A protein surface built from helices, a loop and strands poses a mixed chemical problem: a binder must meet nonpolar side chains, charges and bare backbone groups, all within a small area. The target here, an ABM domain-containing protein, presents such a surface.

The target sequence is: MKTLHLLFFALFTVLLSCNSDSKENLVVFVKYKTQPNKNIDAVVALKTLIGEVEKEEHFKQIKMYIDPNDNSNILLYEEWEDESYYKNEHMKTEHLQKFIGESSTFLAGPPEISFWKLNTVYE

The starting design, a helical minibinder of 86 residues, is: VSPKQAEIRALFRRAYAGDPNAVPEAVRRFPYEDQVEAINAVYSDTNAEIDLIGSSELKREQDEAITQLLWTVIWEGAKRKIELQQ

Predicted structure:
Amino acid sequence: MKTLHLLFFALFTVLLSCNSDSKENLVVFVKYKTQPNKNIDAVVALKTLIGEVEKEEHFKQIKMYIDPNDNSNILLYEEWEDESYYKNEHMKTEHLQKFIGESSTFLAGPPEISFWKLNTVYE
Amino acid sequence: VSPKQAEIRALFRRAYAGDPNAVPEAVRRFPYEDQVEAINAVYSDTNAEIDLIGSSELKREQDEAITQLLWTVIWEGAKRKIELQQ
Repeated sequence: MKTLHLLFFALFTVLLSCNSDSKENLVVFVKYKTQPNKNIDAVVALKTLIGEVEKEEHFKQIKMYIDPNDNSNILLYEEWEDESYYKNEHMKTEHLQKFIGESSTFLAGPPEISFWKLNTVYE
Repeated sequence: VSPKQAEIRALFRRAYAGDPNAVPEAVRRFPYEDQVEAINAVYSDTNAEIDLIGSSELKREQDEAITQLLWTVIWEGAKRKIELQQ
């Protein structure tokens, strides 16, 4: 009886310890499609936006990728230390809303957005 | 819930389900604040359904869809404002 409770309590303690380590960062992929001949304008605007985003609390990293076969395709890899901040506060920032509003002049539409978590690194 | 709120929420339920015409219609007919309120209402309603099911995959898909809706609302609103100024 107590042995089963100790085993369950030890398993619960291990799970709490794993959960109390570091919070896993949120990974966001953002795929932009630019209007024809607007790829440079989009990159310039994105660099301006990222300059403000770097100052945000919980910002970790952004990597910008350009499709080598079609420069109208731009991929951002974003990493954030707080998922709730990204989803609830980042979207409300003045600099992001300004970028979204201006982006209708150089994007073909809203981006594709997906949420991920790092599982494993192979080196 | 007012009749206006019910109408806006129905548009954003269509948008959440993938209707590409629903956000442009909502932007033409209603102010931004009502659009955001409707997105929040759809989020709240789908949260209750997902909590009942208990699926982490549905929760992730919900969060992606809601983020996408807010982006689309702001983008479509700005596009329309520019078009009306021309």

All structures and outcomes described here are a model's predictions, and none comes from experiment. At the outset the binder lays its fourth helix across the site, from target Phe115 on a strand to target Gly101 on a helix. Each variant is made from the best design so far, the incumbent, and compared with it.

The first substitution is Ile74→Asp, at a fourth-helix residue that rests against target Gln97 and Ile100. When it is put into the binder, predicted affinity roughly holds, and the starting design stays. The aspartate only grazes those residues, and the binder shifts on the target. That movement may offset the lost packing, so the result says little about aspartate in the original pose.

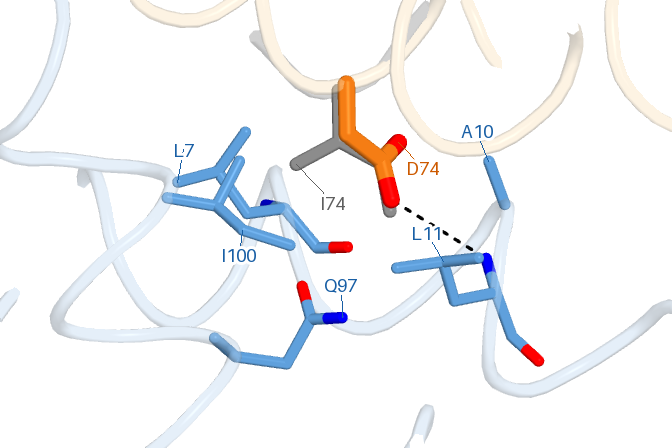
Ile74→Asp, with the old binder laid onto the new pose, the old side chain gray, the new one orange, and target residues, including Gln97 and Ile100, blue. Dashes in these pictures mark polar contacts in a single prediction; some don't hold up in repeat predictions, and the text doesn't count them.

Trp75→Phe alters the neighboring residue, which hydrogen-bonds to target Ser103 and lies against Ser103, Ser104, Ala108, Gly109 and Pro110. For this variant, predicted affinity rises, and it becomes the incumbent. Phenylalanine gives up the hydrogen bond and the Ala108 contact but keeps the rest. The smaller ring probably fits this junction of helix and loop well enough to make the polar interaction dispensable.

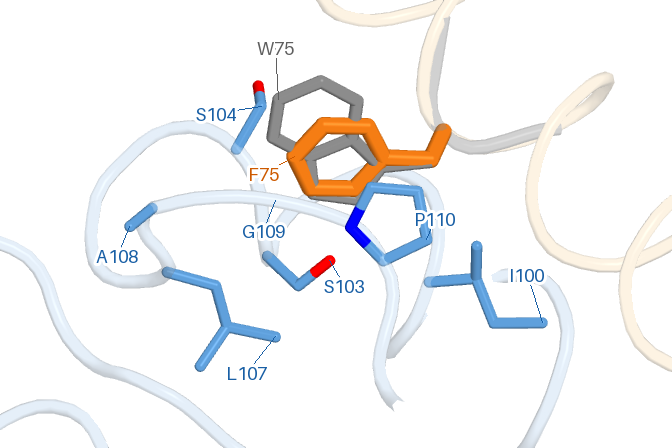
Trp75→Phe beside target Ser103, Ser104, Ala108, Gly109 and Pro110.

Arg9→Gln removes a charge from the binder's first helix, at a position with no lasting target contact. The variant is predicted to be less able to bind. Glutamine also stays clear of the target, while binder Leu70 gains contact with target Met91. These contacts do not explain the decline.

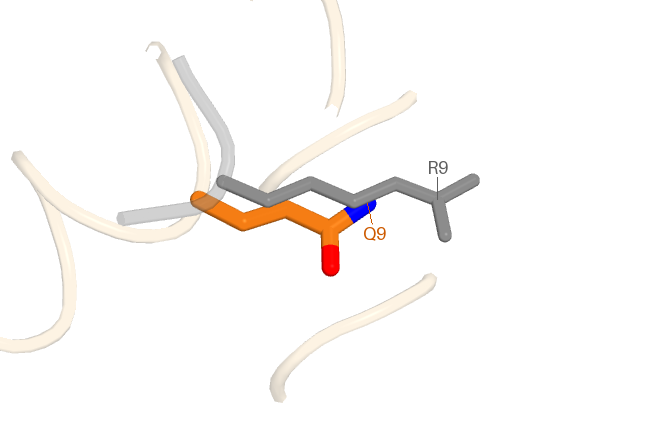
Arg9→Gln, with no target residue near enough to be drawn.

Glu64→His changes a fourth-helix residue that lies along target Ser114 and Phe115 and hydrogen-bonds to the Phe115 backbone. Per the model, binding moves downward. Histidine bonds to the backbone of target Ile113 instead, and binder Arg60 and Asp63 lose contact with Phe115, although binder Phe75 reaches target Leu107. Glutamate may be what holds this end of the helix in register with the strand.

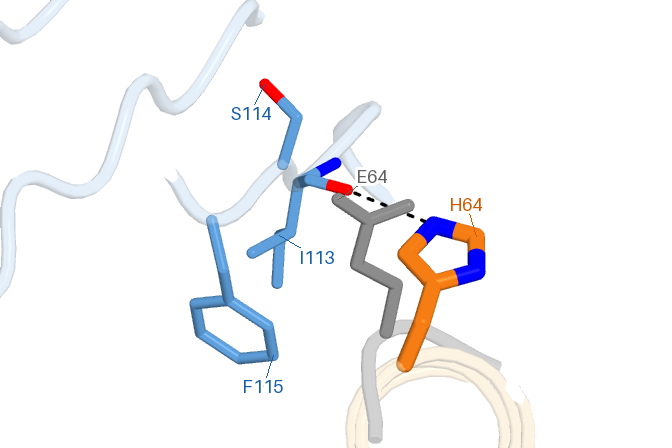
Glu64→His beside target Ile113, Ser114 and Phe115.

Trp71→Leu replaces the residue at the middle of the fourth helix, nested among target Tyr32, Met91, Phe99, Ile100, Pro110, Pro111 and Ile113. Judged against the incumbent, it confers diminished binding in the prediction. Leucine reaches only Ile100 and Ile113. It is suitably nonpolar, but apparently too small to span the pocket that the indole fills.

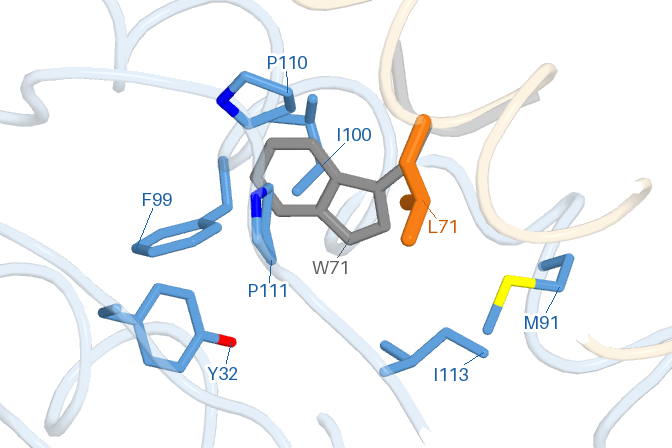
Trp71→Leu among target Tyr32, Met91, Phe99, Ile100, Pro110, Pro111 and Ile113.

Ile74→Ser returns to the side chain that leans on target Gln97 and Ile100. With serine in place, the target is expected to be engaged worse than by the incumbent. Serine hydrogen-bonds to Gln97 and still touches Ile100. The new bond presumably earns little, because water can satisfy the same groups, and it fails to repay the loss of isoleucine's bulk.

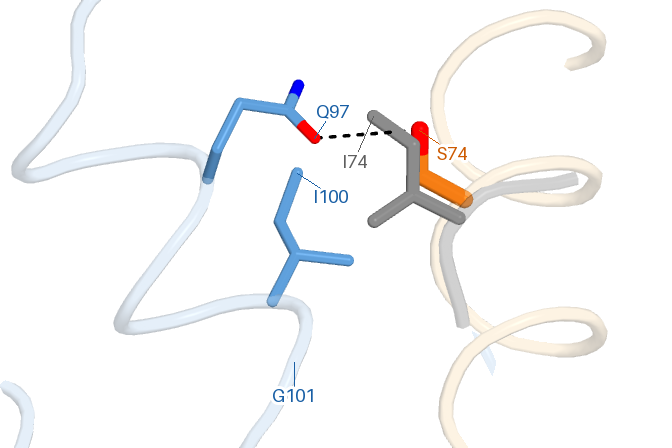
Ile74→Ser near target Gln97, Ile100 and Gly101.

Leu70→Ile moves a branch point in a fourth-helix side chain that merely brushes target Met91. When this isomer enters the binder, computed affinity stays about the same, and the incumbent stands. Isoleucine meets Met91 just as lightly, and so marginal a contact probably cannot distinguish the two shapes.

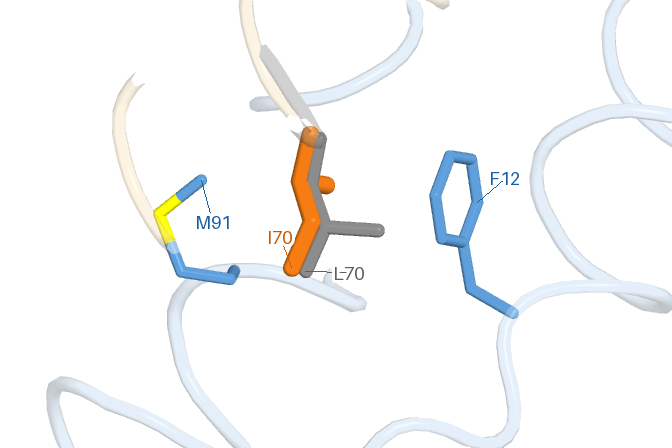
Leu70→Ile with target Phe12 and Met91.

Lys79→Gln neutralizes a residue late in the fourth helix that rests on target Ser104. For this variant, predicted affinity falls. Glutamine scarcely reaches Ser104, while binder Phe75 picks up target Leu107. Either the length or the charge of lysine could matter, and this substitution changes both.

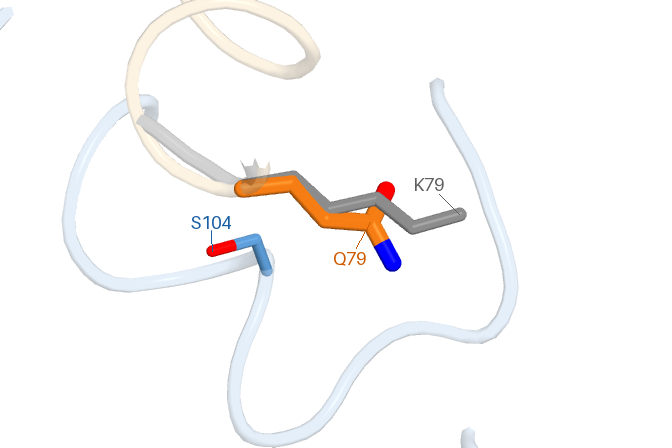
Lys79→Gln near target Ser104.

Phe75→Lys puts a flexible, charged chain where the ring covers target Ser103, Ser104, Gly109 and Pro110. The variant is predicted to leave the binder far less able to bind. The model finds no reliable placement for it, so no new contacts can be described. Losing a flat face and drawing a charge out of water are both plausible costs.

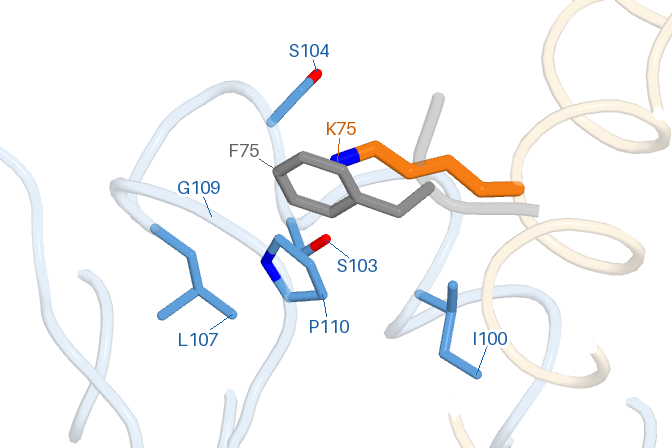
Phe75→Lys with target Ser103, Ser104, Gly109 and Pro110.

Asp63→Glu lengthens a fourth-helix acid that touches target Lys87 and Phe115, forms a salt bridge with Lys87 and sits near the like charge of target Glu83. Per the model, binding moves downward. Glutamate keeps the salt bridge and the unfavorable neighbor but loses Phe115. Since the charge is unchanged, the shorter side chain seems to offer the better geometry.

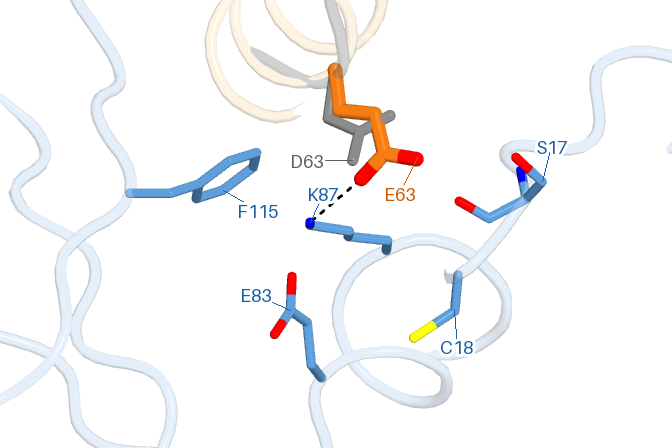
Asp63→Glu with target residues including Glu83, Lys87 and Phe115.

Ile74→Thr + Phe75→His + Ala78→Gln makes a stretch of the fourth helix more polar. In the incumbent, the isoleucine meets target Gln97 and Ile100, the phenylalanine Ser103, Ser104, Gly109 and Pro110, and the alanine Gly101. Judged against that design, the combination confers greatly diminished predicted binding. Threonine loses Gln97, histidine loses Ser103, glutamine keeps Gly101, and binder Arg60 parts from target Phe115. Poorer nonpolar packing is a likely cause, but no single substitution can be blamed.

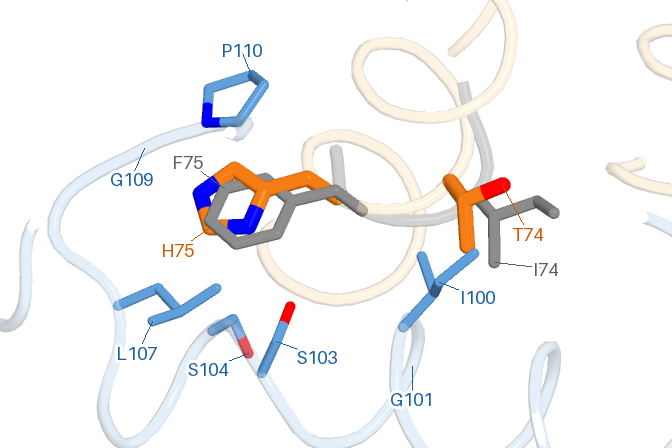
Ile74→Thr + Phe75→His near target Ile100, Gly101, Ser103, Ser104 and Pro110.

Phe75→Val offers a small, branched hydrocarbon in place of the ring lying over target Ser103, Ser104, Gly109 and Pro110. With valine in place, the modelled target is engaged far worse, and no dependable pose emerges. Taken with the lysine result, this suggests that the position needs the breadth of an aromatic ring, and that nonpolar character alone is insufficient.

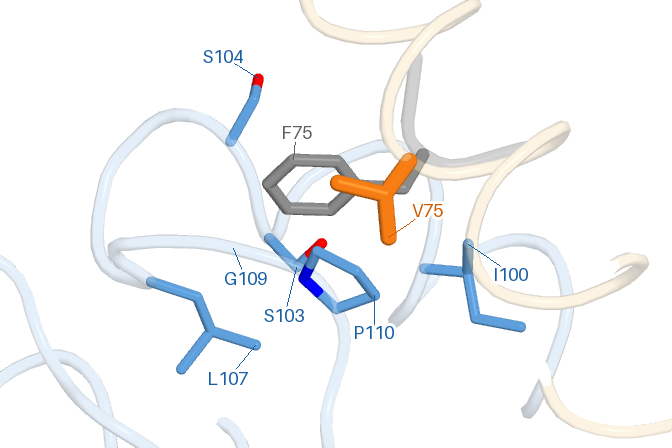
Phe75→Val with target Ser103, Ser104, Gly109 and Pro110.

Trp71→Tyr exchanges one aromatic residue for another in the pocket lined by target Tyr32, Met91, Phe99, Ile100, Pro110, Pro111 and Ile113. When tyrosine is put into the binder, predicted affinity falls. It gains target Leu96 but loses Tyr32, Phe99 and Pro110, and binder Phe75 slips off target Ser103. As with leucine, the smaller side chain appears unable to reach all the walls at once.

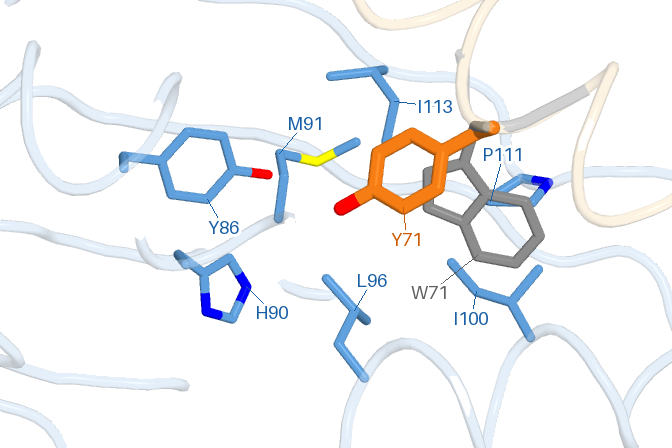
Trp71→Tyr among target residues including Met91, Leu96, Ile100, Pro111 and Ile113.

Lys79→Leu sets a hydrocarbon where lysine touches target Ser104. The variant is expected to be far less able to bind. Leucine still lies against Ser104, so the contacts do not account for the loss. Glutamine and leucine both remove a positive charge, which may matter even though lysine shows no salt bridge to the target.

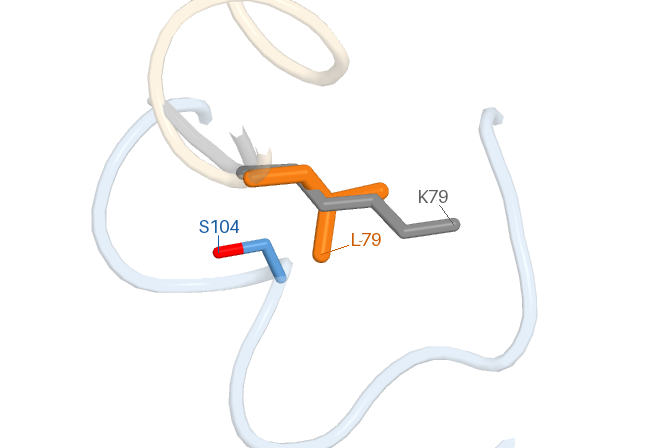
Lys79→Leu near target Ser104.

Gln68→His replaces a fourth-helix amide that hydrogen-bonds to the backbone of target Pro111 and Ile113. Per the model, binding moves neither appreciably up nor down, and glutamine is retained. Histidine trades those bonds for packing against target Pro110, while binder Trp71 gains target Leu107. The added packing may roughly balance the lost polar interactions.

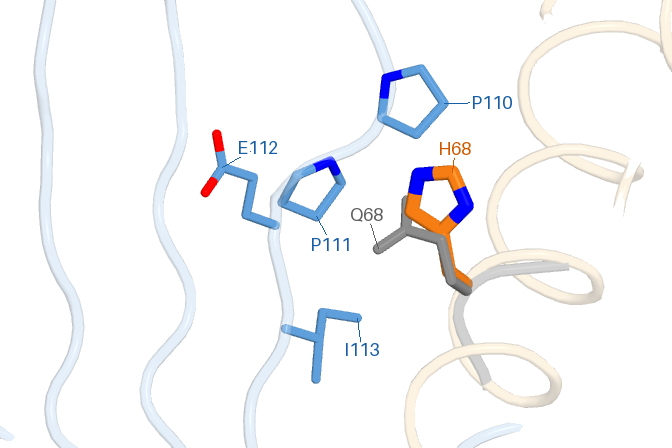
Gln68→His beside target Pro110, Pro111, Glu112 and Ile113.

Thr72→Trp greatly enlarges a fourth-helix residue that sits against target Pro110. Judged against the incumbent, it confers weaker computed binding. Tryptophan finds no partner beyond Pro110, and binder Gln68 loses its bond to the target Pro111 backbone while gaining packing against Ile113. The extra bulk seems to disturb a neighbor for little return.

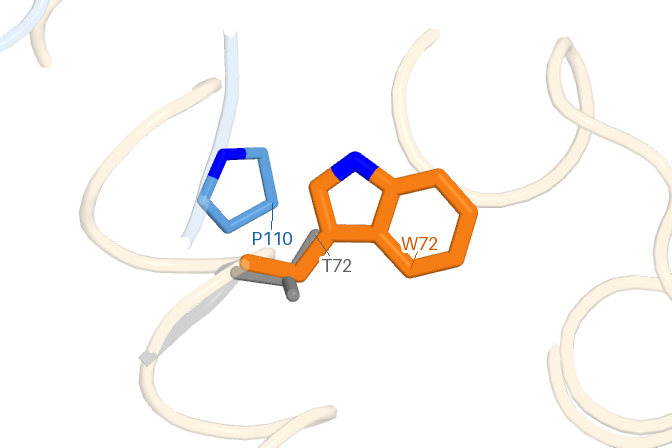
Thr72→Trp beside target Pro110.

Glu64→Tyr places a large ring where glutamate contacts target Ser114 and Phe115 and bonds to the Phe115 backbone. With tyrosine in place, predicted engagement is far worse than the incumbent's. The ring settles against target Ile113 without a backbone bond, and binder Arg60 again loses Phe115. Together with the histidine variant, this points to the carboxylate as an anchor on the strand.

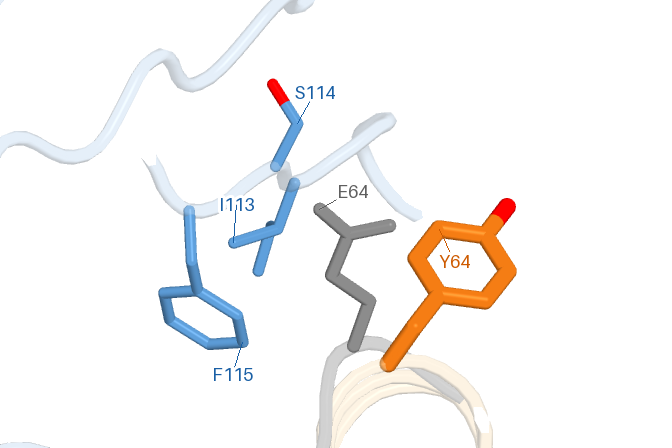
Glu64→Tyr beside target Ile113, Ser114 and Phe115.

Tyr43→Arg + Thr46→Val + Thr72→Val changes two third-helix residues that have no persistent target contact, along with the threonine against target Pro110. For this variant, predicted affinity rises, and all three substitutions join Phe75 in the new incumbent. Arg43 hydrogen-bonds to the backbone of target Lys87 and lies against Met91, Val46 makes no lasting contact, and Val72 keeps Pro110. Binder Asn40 now bonds to target Gln97, and binder Asn47 to target Asn88 and the Lys87 backbone, while binder Gln68 loses its bond to target Ile113. Recruiting the third helix plausibly explains the gain, though the share of each substitution is unknown.

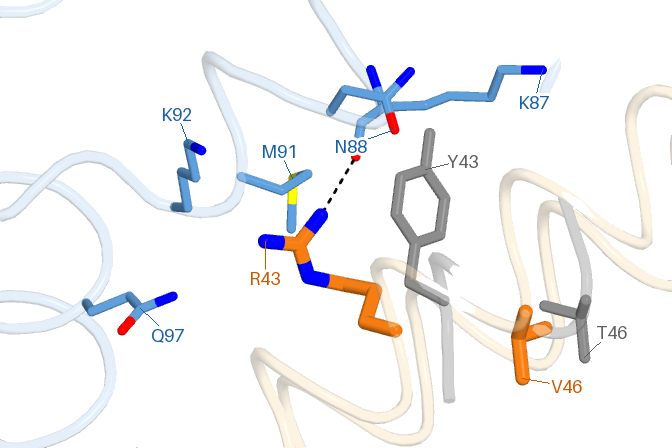
Tyr43→Arg + Thr46→Val with target Lys87, Asn88, Met91, Lys92 and Gln97.

Ala78→Gly removes the fourth-helix methyl group that touches target Gly101. The variant is predicted to leave the binder better able to bind, and it becomes the incumbent. Glycine makes only glancing contact with Gly101, and binder Phe75 loses a contact with target Leu107 present in the preceding design. These losses do not explain the gain, and glycine usually destabilizes a helix. Relief of crowding is possible but unproven.

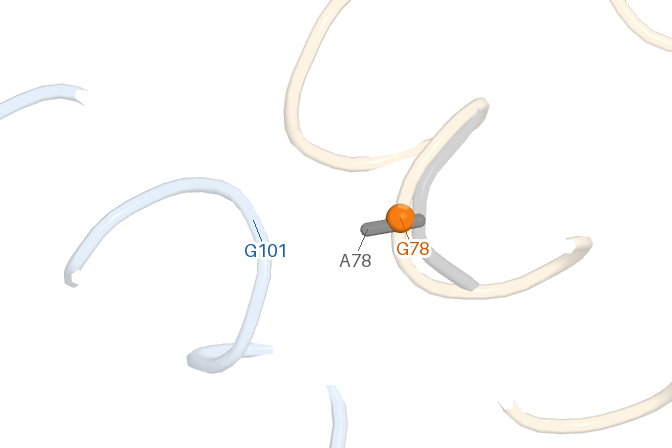
Ala78→Gly opposite target Gly101.

The best design overall carries Tyr43→Arg + Thr46→Val + Thr72→Val + Phe75 in place of Trp75 + Ala78→Gly. It is predicted to bind far better than the starting design, and its interface is modelled with confidence.

Its sequence is: VSPKQAEIRALFRRAYAGDPNAVPEAVRRFPYEDQVEAINAVRSDVNAEIDLIGSSELKREQDEAITQLLWVVIFEGGKRKIELQQ

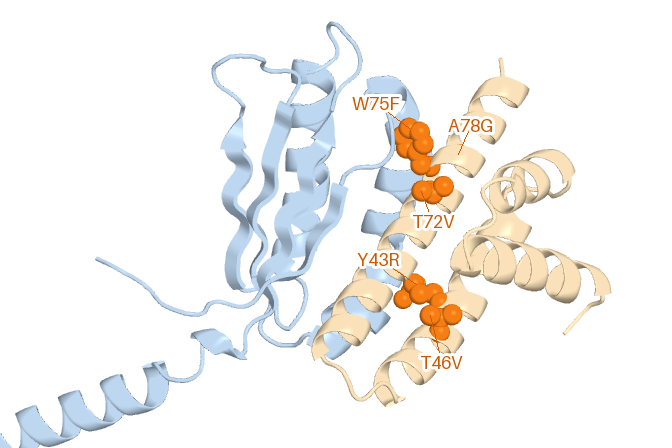
The final complex, with the target pale blue, the binder pale orange and the side chains that differ from the start as orange spheres.

The predictions favor a binder built around two aromatic residues of different sizes: tryptophan at position 71, filling the pocket around target Phe99, Ile100 and Ile113, and phenylalanine at 75, covering target Ser103, Ser104, Gly109 and Pro110. Beside them they favor a compact valine or threonine at 72, isoleucine over serine at 74, glycine over alanine at 78, and lysine at 79.

Around this core, the favored side chains are polar and of suitable reach. Binder Glu64 bonds to the backbone of target Phe115, and binder Asp63, joined in the final design by Asp51, pairs with target Lys87. Binder Asn40, Arg43 and Asn47 extend the interface along the third helix with hydrogen bonds to target Gln97, Lys87 and Asn88. There is some latitude at binder position 68, which accepts histidine, and at 70, which accepts isoleucine. The predictions disfavor smaller residues at 71, tryptophan's bulk at 72, a longer acid at 63 and even glutamine at the distant position 9. Among single substitutions, they weigh most heavily against giving up the ring at 75, placing tyrosine at 64 and exchanging the lysine at 79 for leucine.